The target is a peptidase C39 domain-containing protein from Chryseobacterium, possibly just one domain of it: MIEKNNYLTSFNFLLKKFIQQNIKVKKIKDYHIPVEDYNFFSFYNILKDDFDIEAMVVRLEHEDLEELPFPAIAFLKINGGSFVLINDYKDGKVYWENEVYGRQINTFSLFKRISDNVFLIS

The starting design is a 94-residue minibinder: SKGATIFFEGYSGKGELSDKMLLTVVRLLARKLERLNGGIKYTEKDIDDGFKKFKKAFKSPESFAKFAEFTDNIDYDKKTYTVSSLLEEFLESQ

A model of the two together, with the target as the first chain:
Amino acid sequence: MIEKNNYLTSFNFLLKKFIQQNIKVKKIKDYHIPVEDYNFFSFYNILKDDFDIEAMVVRLEHEDLEELPFPAIAFLKINGGSFVLINDYKDGKVYWENEVYGRQINTFSLFKRISDNVFLIS
Amino acid sequence: SKGATIFFEGYSGKGELSDKMLLTVVRLLARKLERLNGGIKYTEKDIDDGFKKFKKAFKSPESFAKFAEFTDNIDYDKKTYTVSSLLEEFLESQ
């Protein structure tokens, strides 16, 4: 129960933050997706179909993080799997957030150990 | 299988990439190739040349997916590639 409810809050937190950093909008509705659809392509499809935001899901080595446009959505292997918003990478540190953990700062070394290698960018 | 994973897990768009996104793709590919080439840095001119060739070469998502597959079958230990020369070899193989 709690895990299913938390995933929708997490999804909408990331979606709204990502959209608001790409375009000016006053209010974004909450989206309701099945838990099995909590993946990068649900973000991508909503961004494209409802907001006309061009996005791409890419696989890259973590050494290439500095070349990404931010914000980017990533997936961390913590707490059974967590999507996060990467706000910036600078001076060997990754700045990320989600609804559960708030704003976080990791060294690149720590981030590399916990992050999957797939990212959504715009 | 691993072919598609090097660079391009989920290009799910229907049309041509915007210039902005295409340039991002070219930059990411260049950085990957730099790592494979022992860290030799590409200039902004090399990036721009790659972008121009990519823009001319890729008119459909199908072409881009074929390129991604091609790049994963390359033996990078046998030859040094730039973005441009990798694309040229792909086009010749078609």

The site centres on a target strand running from Ala55 to Leu60. It offers hydrophobic surface at Met56, Leu60, Leu68 and Pro69, along with basic Arg59 and acidic Glu54, Glu61, Asp64 and Glu67. The starting design, which begins as the current lead, meets it with its first strand, its first helix and the loop between them. All structures and outcomes described here are computed, and none has been measured.

What happens when the binder's serine 12 goes to glutamine and lysine 20 to threonine? Predicted binding is weaker. On the first strand, Gln12 trades packing against target Tyr44 for a backbone hydrogen bond, while in the helix Thr20 gives up a faint contact with target Ser122. Binder Tyr11 also leaves target Met56, so lost packing may be the cost.

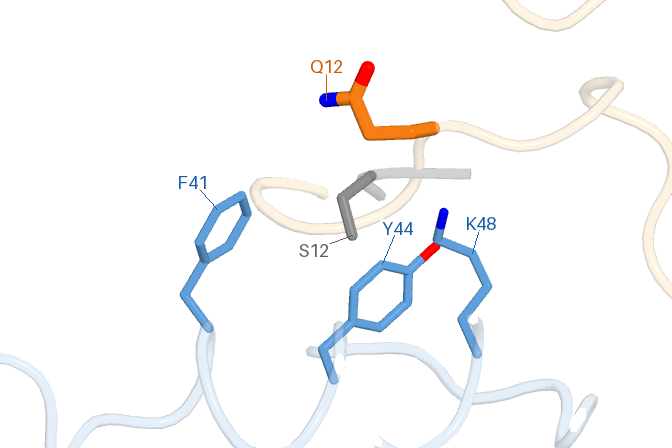
Serine 12 to glutamine, with the old side chain gray, the new one orange, and target Phe41, Tyr44 and Lys48 blue. Only one of the repeated predictions is pictured each time, with dashes for its possible hydrogen bonds; the discussion ignores those that don't recur across predictions.

How does the binder fare with glutamate 9 to phenylalanine and arginine 31 to proline? This candidate scores below the current lead. The salt bridges from Glu9 to target Arg59 and from Arg31 to target Glu67 disappear. Proline, which lacks a backbone amide hydrogen, may also distort the first helix.

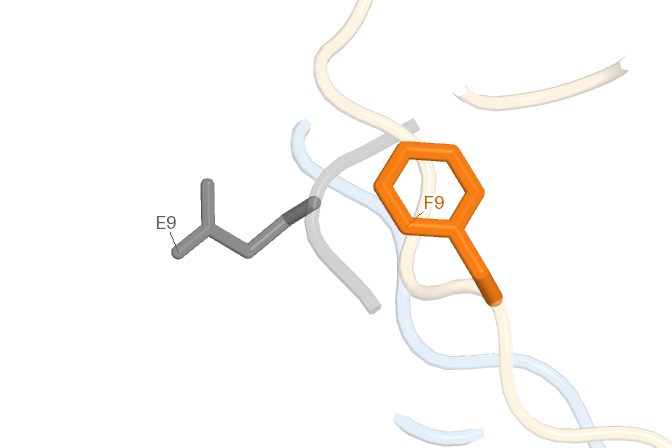
Glutamate 9 to phenylalanine, with no target residue near enough to draw.

What about glutamate 9 to aspartate with serine 12 to tyrosine? The pair is predicted to be tolerated, and the current lead stays. The shorter Asp9 hardly reaches target Arg59, while Tyr12 lies against target Phe41 and Val57 instead of Tyr44. The new packing may offset the lost salt bridge, or that bridge may matter little.

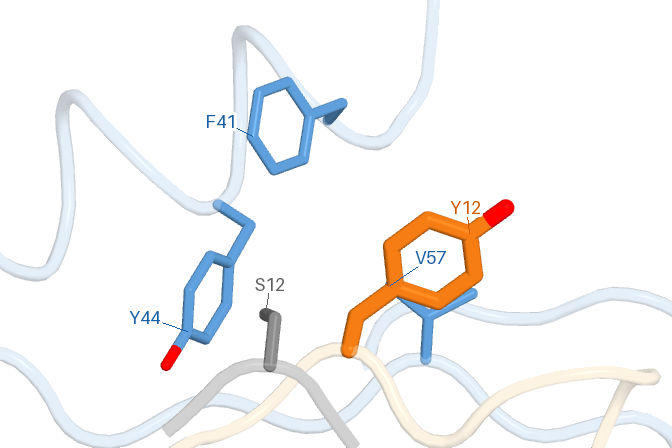
Serine 12 to tyrosine, with target Phe41, Tyr44 and Val57.

What follows from changing methionine 21 to glutamate and arginine 35 to leucine, both in the first helix? The result is a far poorer predicted binder. Met21 had nestled among target Glu54, Ala55, Met56, Ile121 and Ser122, and Arg35 had formed salt bridges with target Glu61 and Asp64. The candidate cannot be placed reliably on the target. A charge in methionine's largely hydrophobic niche is a plausible cause, as are the missing bridges.

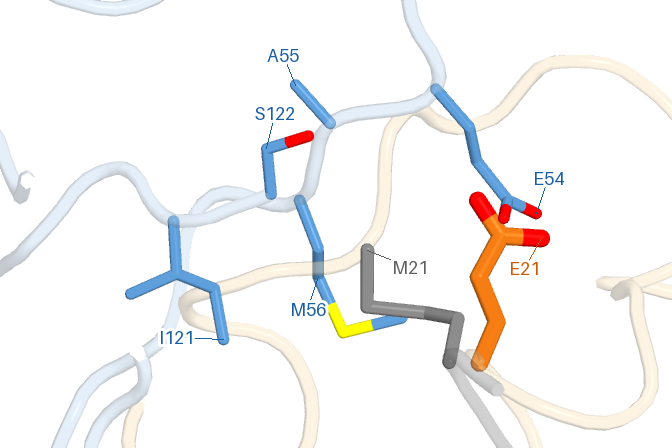
Methionine 21 to glutamate, overlaid on the earlier pose with target Glu54, Ala55, Met56, Ile121 and Ser122.

Where do isoleucine 6 to glutamate and arginine 31 to tyrosine leave the binder? They are predicted to diminish binding. Glu6 loses isoleucine's light touch on target Arg59. Tyr31 rests against target Asp64, Glu66 and Glu67 and hydrogen bonds to Glu66, but cannot keep arginine's salt bridge to Glu67. Binder Leu28 also leaves target Leu68. This acidic patch may prefer a positive charge to a ring.

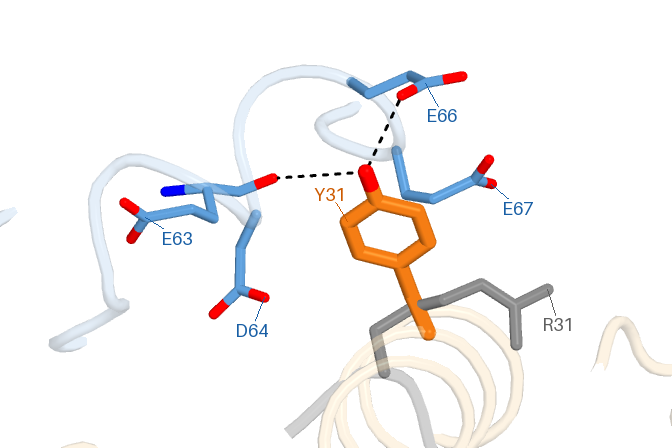
Arginine 31 to tyrosine, with target Glu63, Asp64, Glu66 and Glu67.

What is the effect of glutamate 9 to leucine with lysine 20 to leucine? Predicted binding is weaker. Leu9 settles on target Met56 instead of pairing with Arg59, and Leu20, like the lysine, only grazes target Ser122. Binder Tyr11 and Ser12 lose their packing on target Met56 and Tyr44, suggesting that the strand shifts.

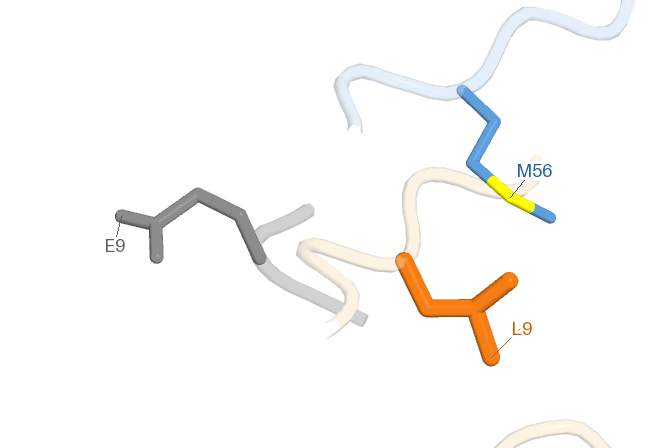
Glutamate 9 to leucine, with target Met56.

How does the strand take glutamate 9 to tyrosine and tyrosine 11 to tryptophan? The candidate scores about level with the current lead, which is kept. Tyr9 forfeits the bridge to target Arg59 and only brushes Met56, while Trp11 leaves target Met56 for a faint contact with Tyr44. The contacts do not explain the tie, but it suggests that the Glu9 salt bridge is dispensable.

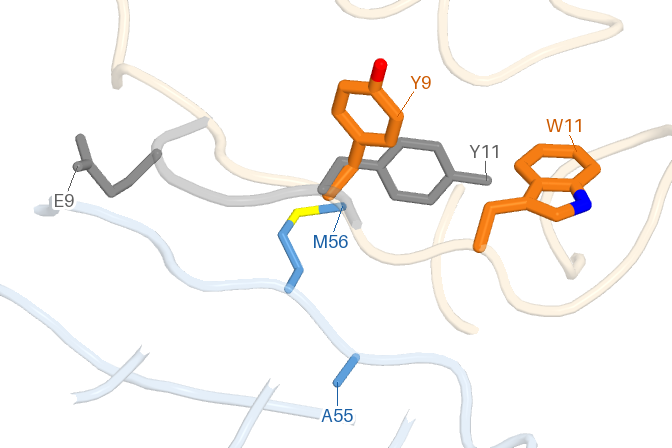
Glutamate 9 to tyrosine and tyrosine 11 to tryptophan, with target Ala55 and Met56.

What comes of serine 18 to methionine with methionine 21 to glutamine? Together they are predicted to be severely damaging. No trustworthy bound arrangement emerges, so only the old contacts offer clues. Methionine lacks the hydroxyl with which Ser18, in the loop, bonded to target Glu54. Glutamine is close to Met21 in size, but its polar amide probably suits target Met56 and Ile121 less well.

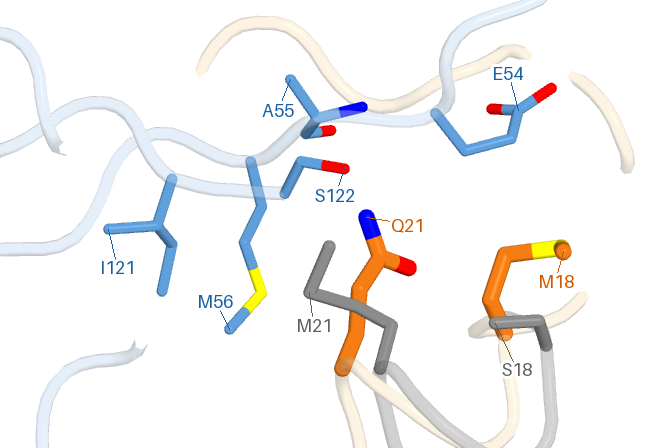
Methionine 21 to glutamine and serine 18 to methionine, with target Glu54, Ala55, Met56, Ile121 and Ser122.

And if phenylalanine 8 goes to tryptophan and glycine 13 to isoleucine? This is a poorer predicted binder. Phe8 had leaned on target Met56, whereas Trp8 finds no lasting contact, and binder Tyr11 loses that methionine too. Loop position 13 has no steady partner before or after. The larger ring may fit badly, or the loop may need glycine's flexibility.

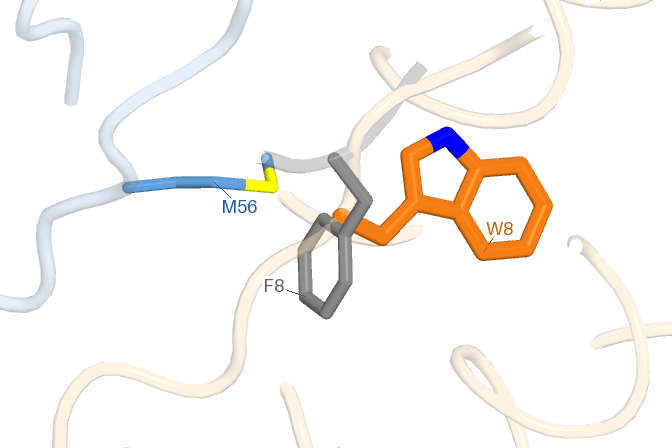
Phenylalanine 8 to tryptophan, with target Met56.

How do glutamate 9 to phenylalanine and methionine 21 to serine perform together? They score below the current lead. Phe9 moves from target Arg59 to Val57. Ser21 hydrogen bonds to target Glu54 and still meets Met56, but no longer reaches Ala55, Ile121 or Ser122. A small polar residue seems to fit this niche without filling it.

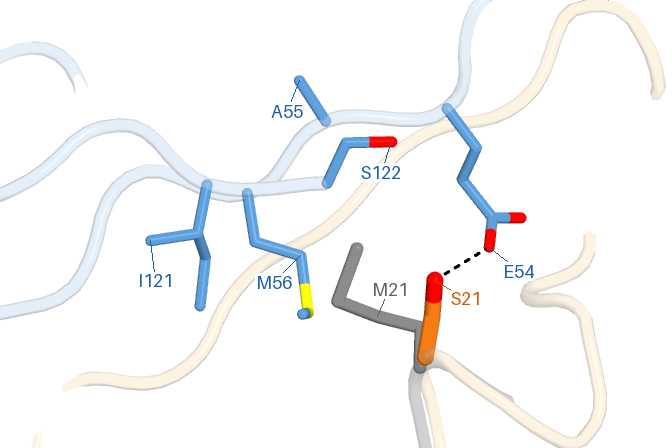
Methionine 21 to serine, with target Glu54, Ala55, Met56, Ile121 and Ser122.

What do methionine 21 to aspartate and leucine 28 to histidine do? Predicted binding is much weaker. Met21 and Leu28 had given the helix hydrophobic footholds around target Met56 and Leu68, and the new candidate's position is too uncertain to assign contacts. Both replacements are more polar, so burying them probably costs favorable interactions with water.

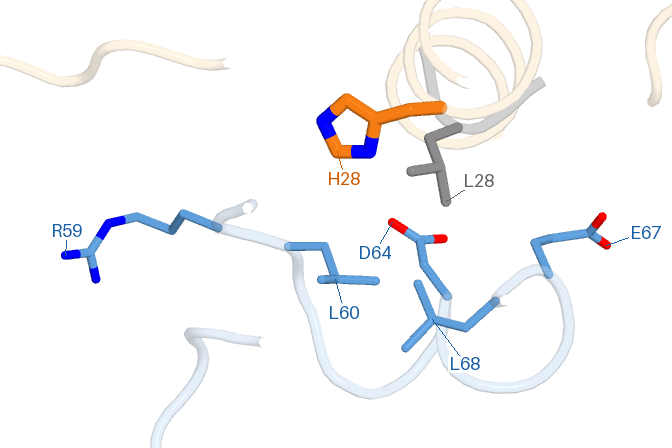
Leucine 28 to histidine, overlaid on the earlier pose with target Arg59, Leu60, Asp64, Glu67 and Leu68.

What about serine 12 to isoleucine with serine 18 to lysine? The pair is predicted to diminish binding. Ile12 only skims target Tyr44, where serine had packed. Lys18 keeps the backbone hydrogen bond to target Glu54 but loses the side-chain one and forms no salt bridge in its place. An opposite charge nearby evidently does not guarantee a pairing.

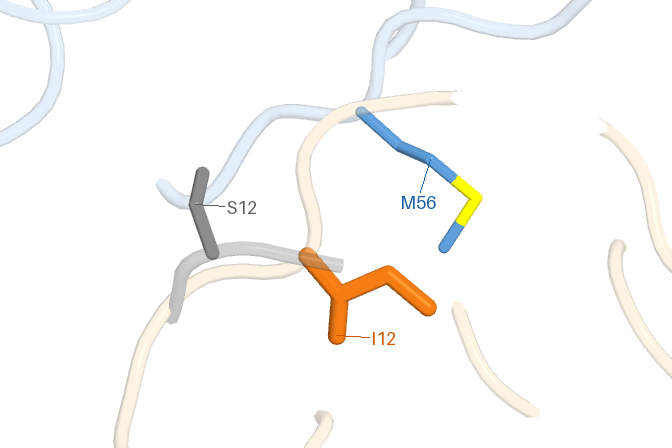
Serine 12 to isoleucine, with target Met56.

How does the binder respond to phenylalanine 7 to glutamate and alanine 68 to leucine? It becomes a far better predicted binder, and both replacements are carried forward. Phe7 had only grazed target Val58 and Arg59, whereas Glu7 bonds backbone to backbone with that arginine, as paired strands do. In the third helix, binder Leu68 lightly touches target Met56, where alanine had no steady contact. Binder Ile6 and Lys20 gain packing on target Leu60 and Pro69, though Arg35 loses its bridge to target Glu61. Longer strand pairing may explain the gain, but neither replacement can be credited alone.

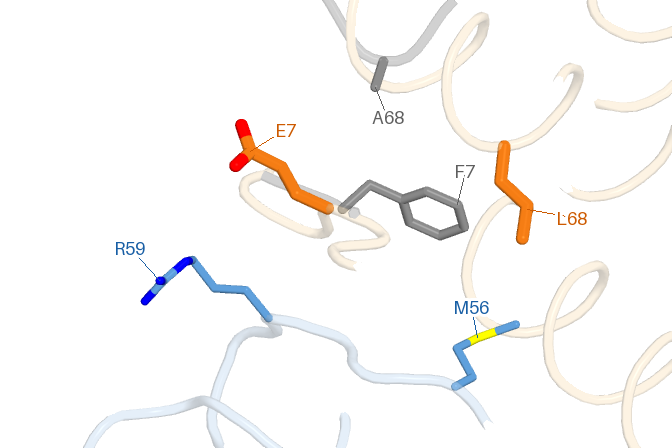
Phenylalanine 7 to glutamate and alanine 68 to leucine, with target Met56 and Arg59.

What happens on adding isoleucine 6 to leucine and aspartate 72 to asparagine? Predicted binding is stronger, and this candidate becomes the current lead. Ile6 had packed against target Leu60, while Leu6 merely brushes it, and position 72 in the third helix has no steady contact either way. However, binder Thr5 now lies against target Arg59 and Leu60, and Ala4 gains a backbone hydrogen bond to target Glu61. The benefit may be indirect, with the start of the chain settling along the target.

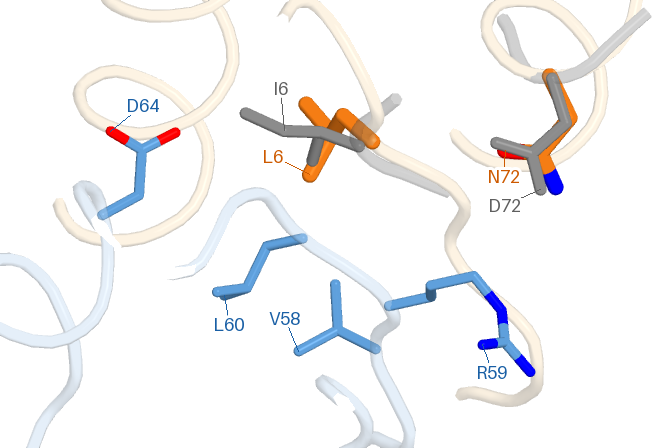
Isoleucine 6 to leucine and aspartate 72 to asparagine, with target Val58, Arg59, Leu60 and Asp64.

Where do serine 1 to lysine and serine 18 to tyrosine rank? They score below the current lead. Lys1 loses serine's hydrogen bond to target Glu61. Tyr18 exchanges serine's bonds to target Glu54 for packing there and bonds to the backbone of Asp52 and Glu54. Nearby, binder Ser12 loses its backbone pairing with target Ala55, so the bulky ring may disturb the end of the strand.

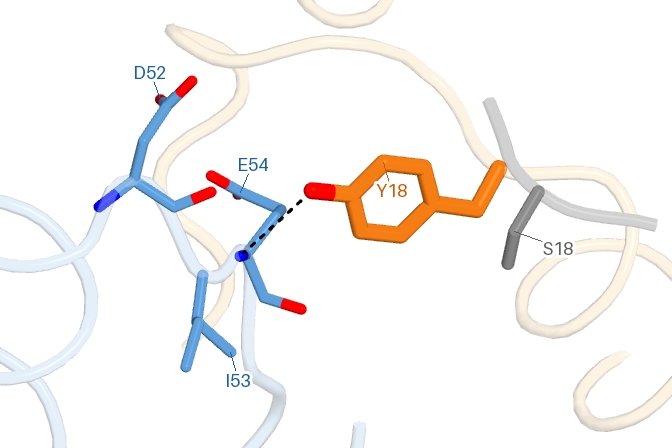
Serine 18 to tyrosine, with target Asp52, Ile53 and Glu54.

What results from glutamate 7 to asparagine with phenylalanine 64 to arginine? The combination is predicted to be highly damaging. Asn7 loses the backbone bond to target Arg59, and binder Thr5 no longer pairs with target Glu61. Binder Phe64 had only a slight contact with target Met56, which arginine drops, but a charge here might also unsettle the third helix's packing within the binder.

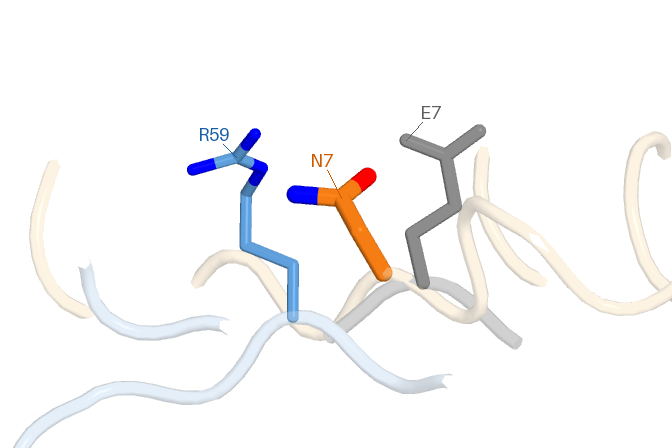
Glutamate 7 to asparagine, with target Arg59.

How do glutamate 7 to tryptophan and leucine 28 to valine fare? Predicted binding is far weaker. Trp7 keeps the backbone bond to target Arg59 and adds packing there, yet binder Thr5 loses its pairing with target Glu61. Leu28 had reached target Leu60, Glu67 and Leu68, whereas Val28 meets only target Asp64. Valine, shorter and less suited to helices, probably leaves the hydrophobic patch underfilled.

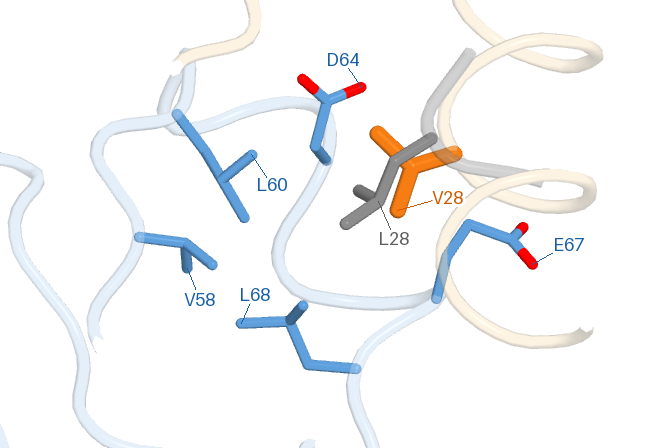
Leucine 28 to valine, with target Val58, Leu60, Asp64, Glu67 and Leu68.

The best design overall combines isoleucine 6 to leucine, phenylalanine 7 to glutamate, alanine 68 to leucine and aspartate 72 to asparagine. It is a far better predicted binder than the start, with a confidently modelled interface: SKGATLEFEGYSGKGELSDKMLLTVVRLLARKLERLNGGIKYTEKDIDDGFKKFKKAFKSPESFAKFLEFTNNIDYDKKTYTVSSLLEEFLESQ

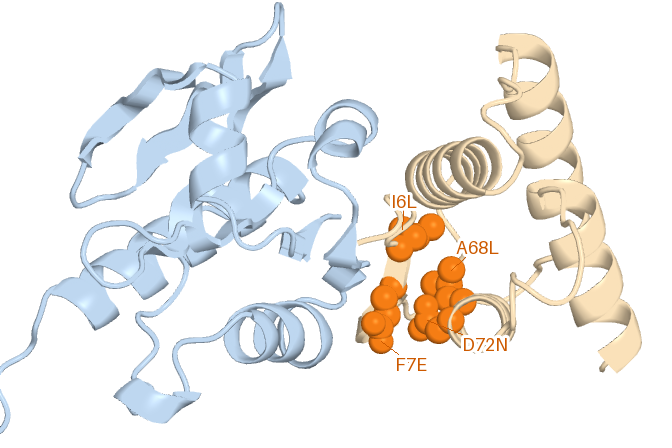
The whole final complex, with the target pale blue, the binder pale orange and the side chains that differ from the start as orange spheres.

The predictions favor a binder whose residues 5 to 12 pair backbone to backbone along the target from Glu61 to Ala55, with binder Phe8 and Tyr11 against target Met56. Within the binder, Glu7 with Leu68, and Leu6 with Asn72, are supported only as pairs, while positions 9, 11 and 12 accept some variation.

In the first helix, they favor hydrophobic side chains with enough reach: Met21 beside target Met56 and Ile121, and Leu28 against target Leu60 and Leu68. Around these, they prefer a small hydrogen-bonding serine at 18 for target Glu54, and arginines at 31 and 35 for target Glu67 and Asp64. Although every replacement is tested alongside another, the predictions argue against polar, charged or shorter residues at binder positions 21 and 28, added bulk at 8 and 18, proline in the first helix, arginine at 64, and changes that loosen the strand pairing.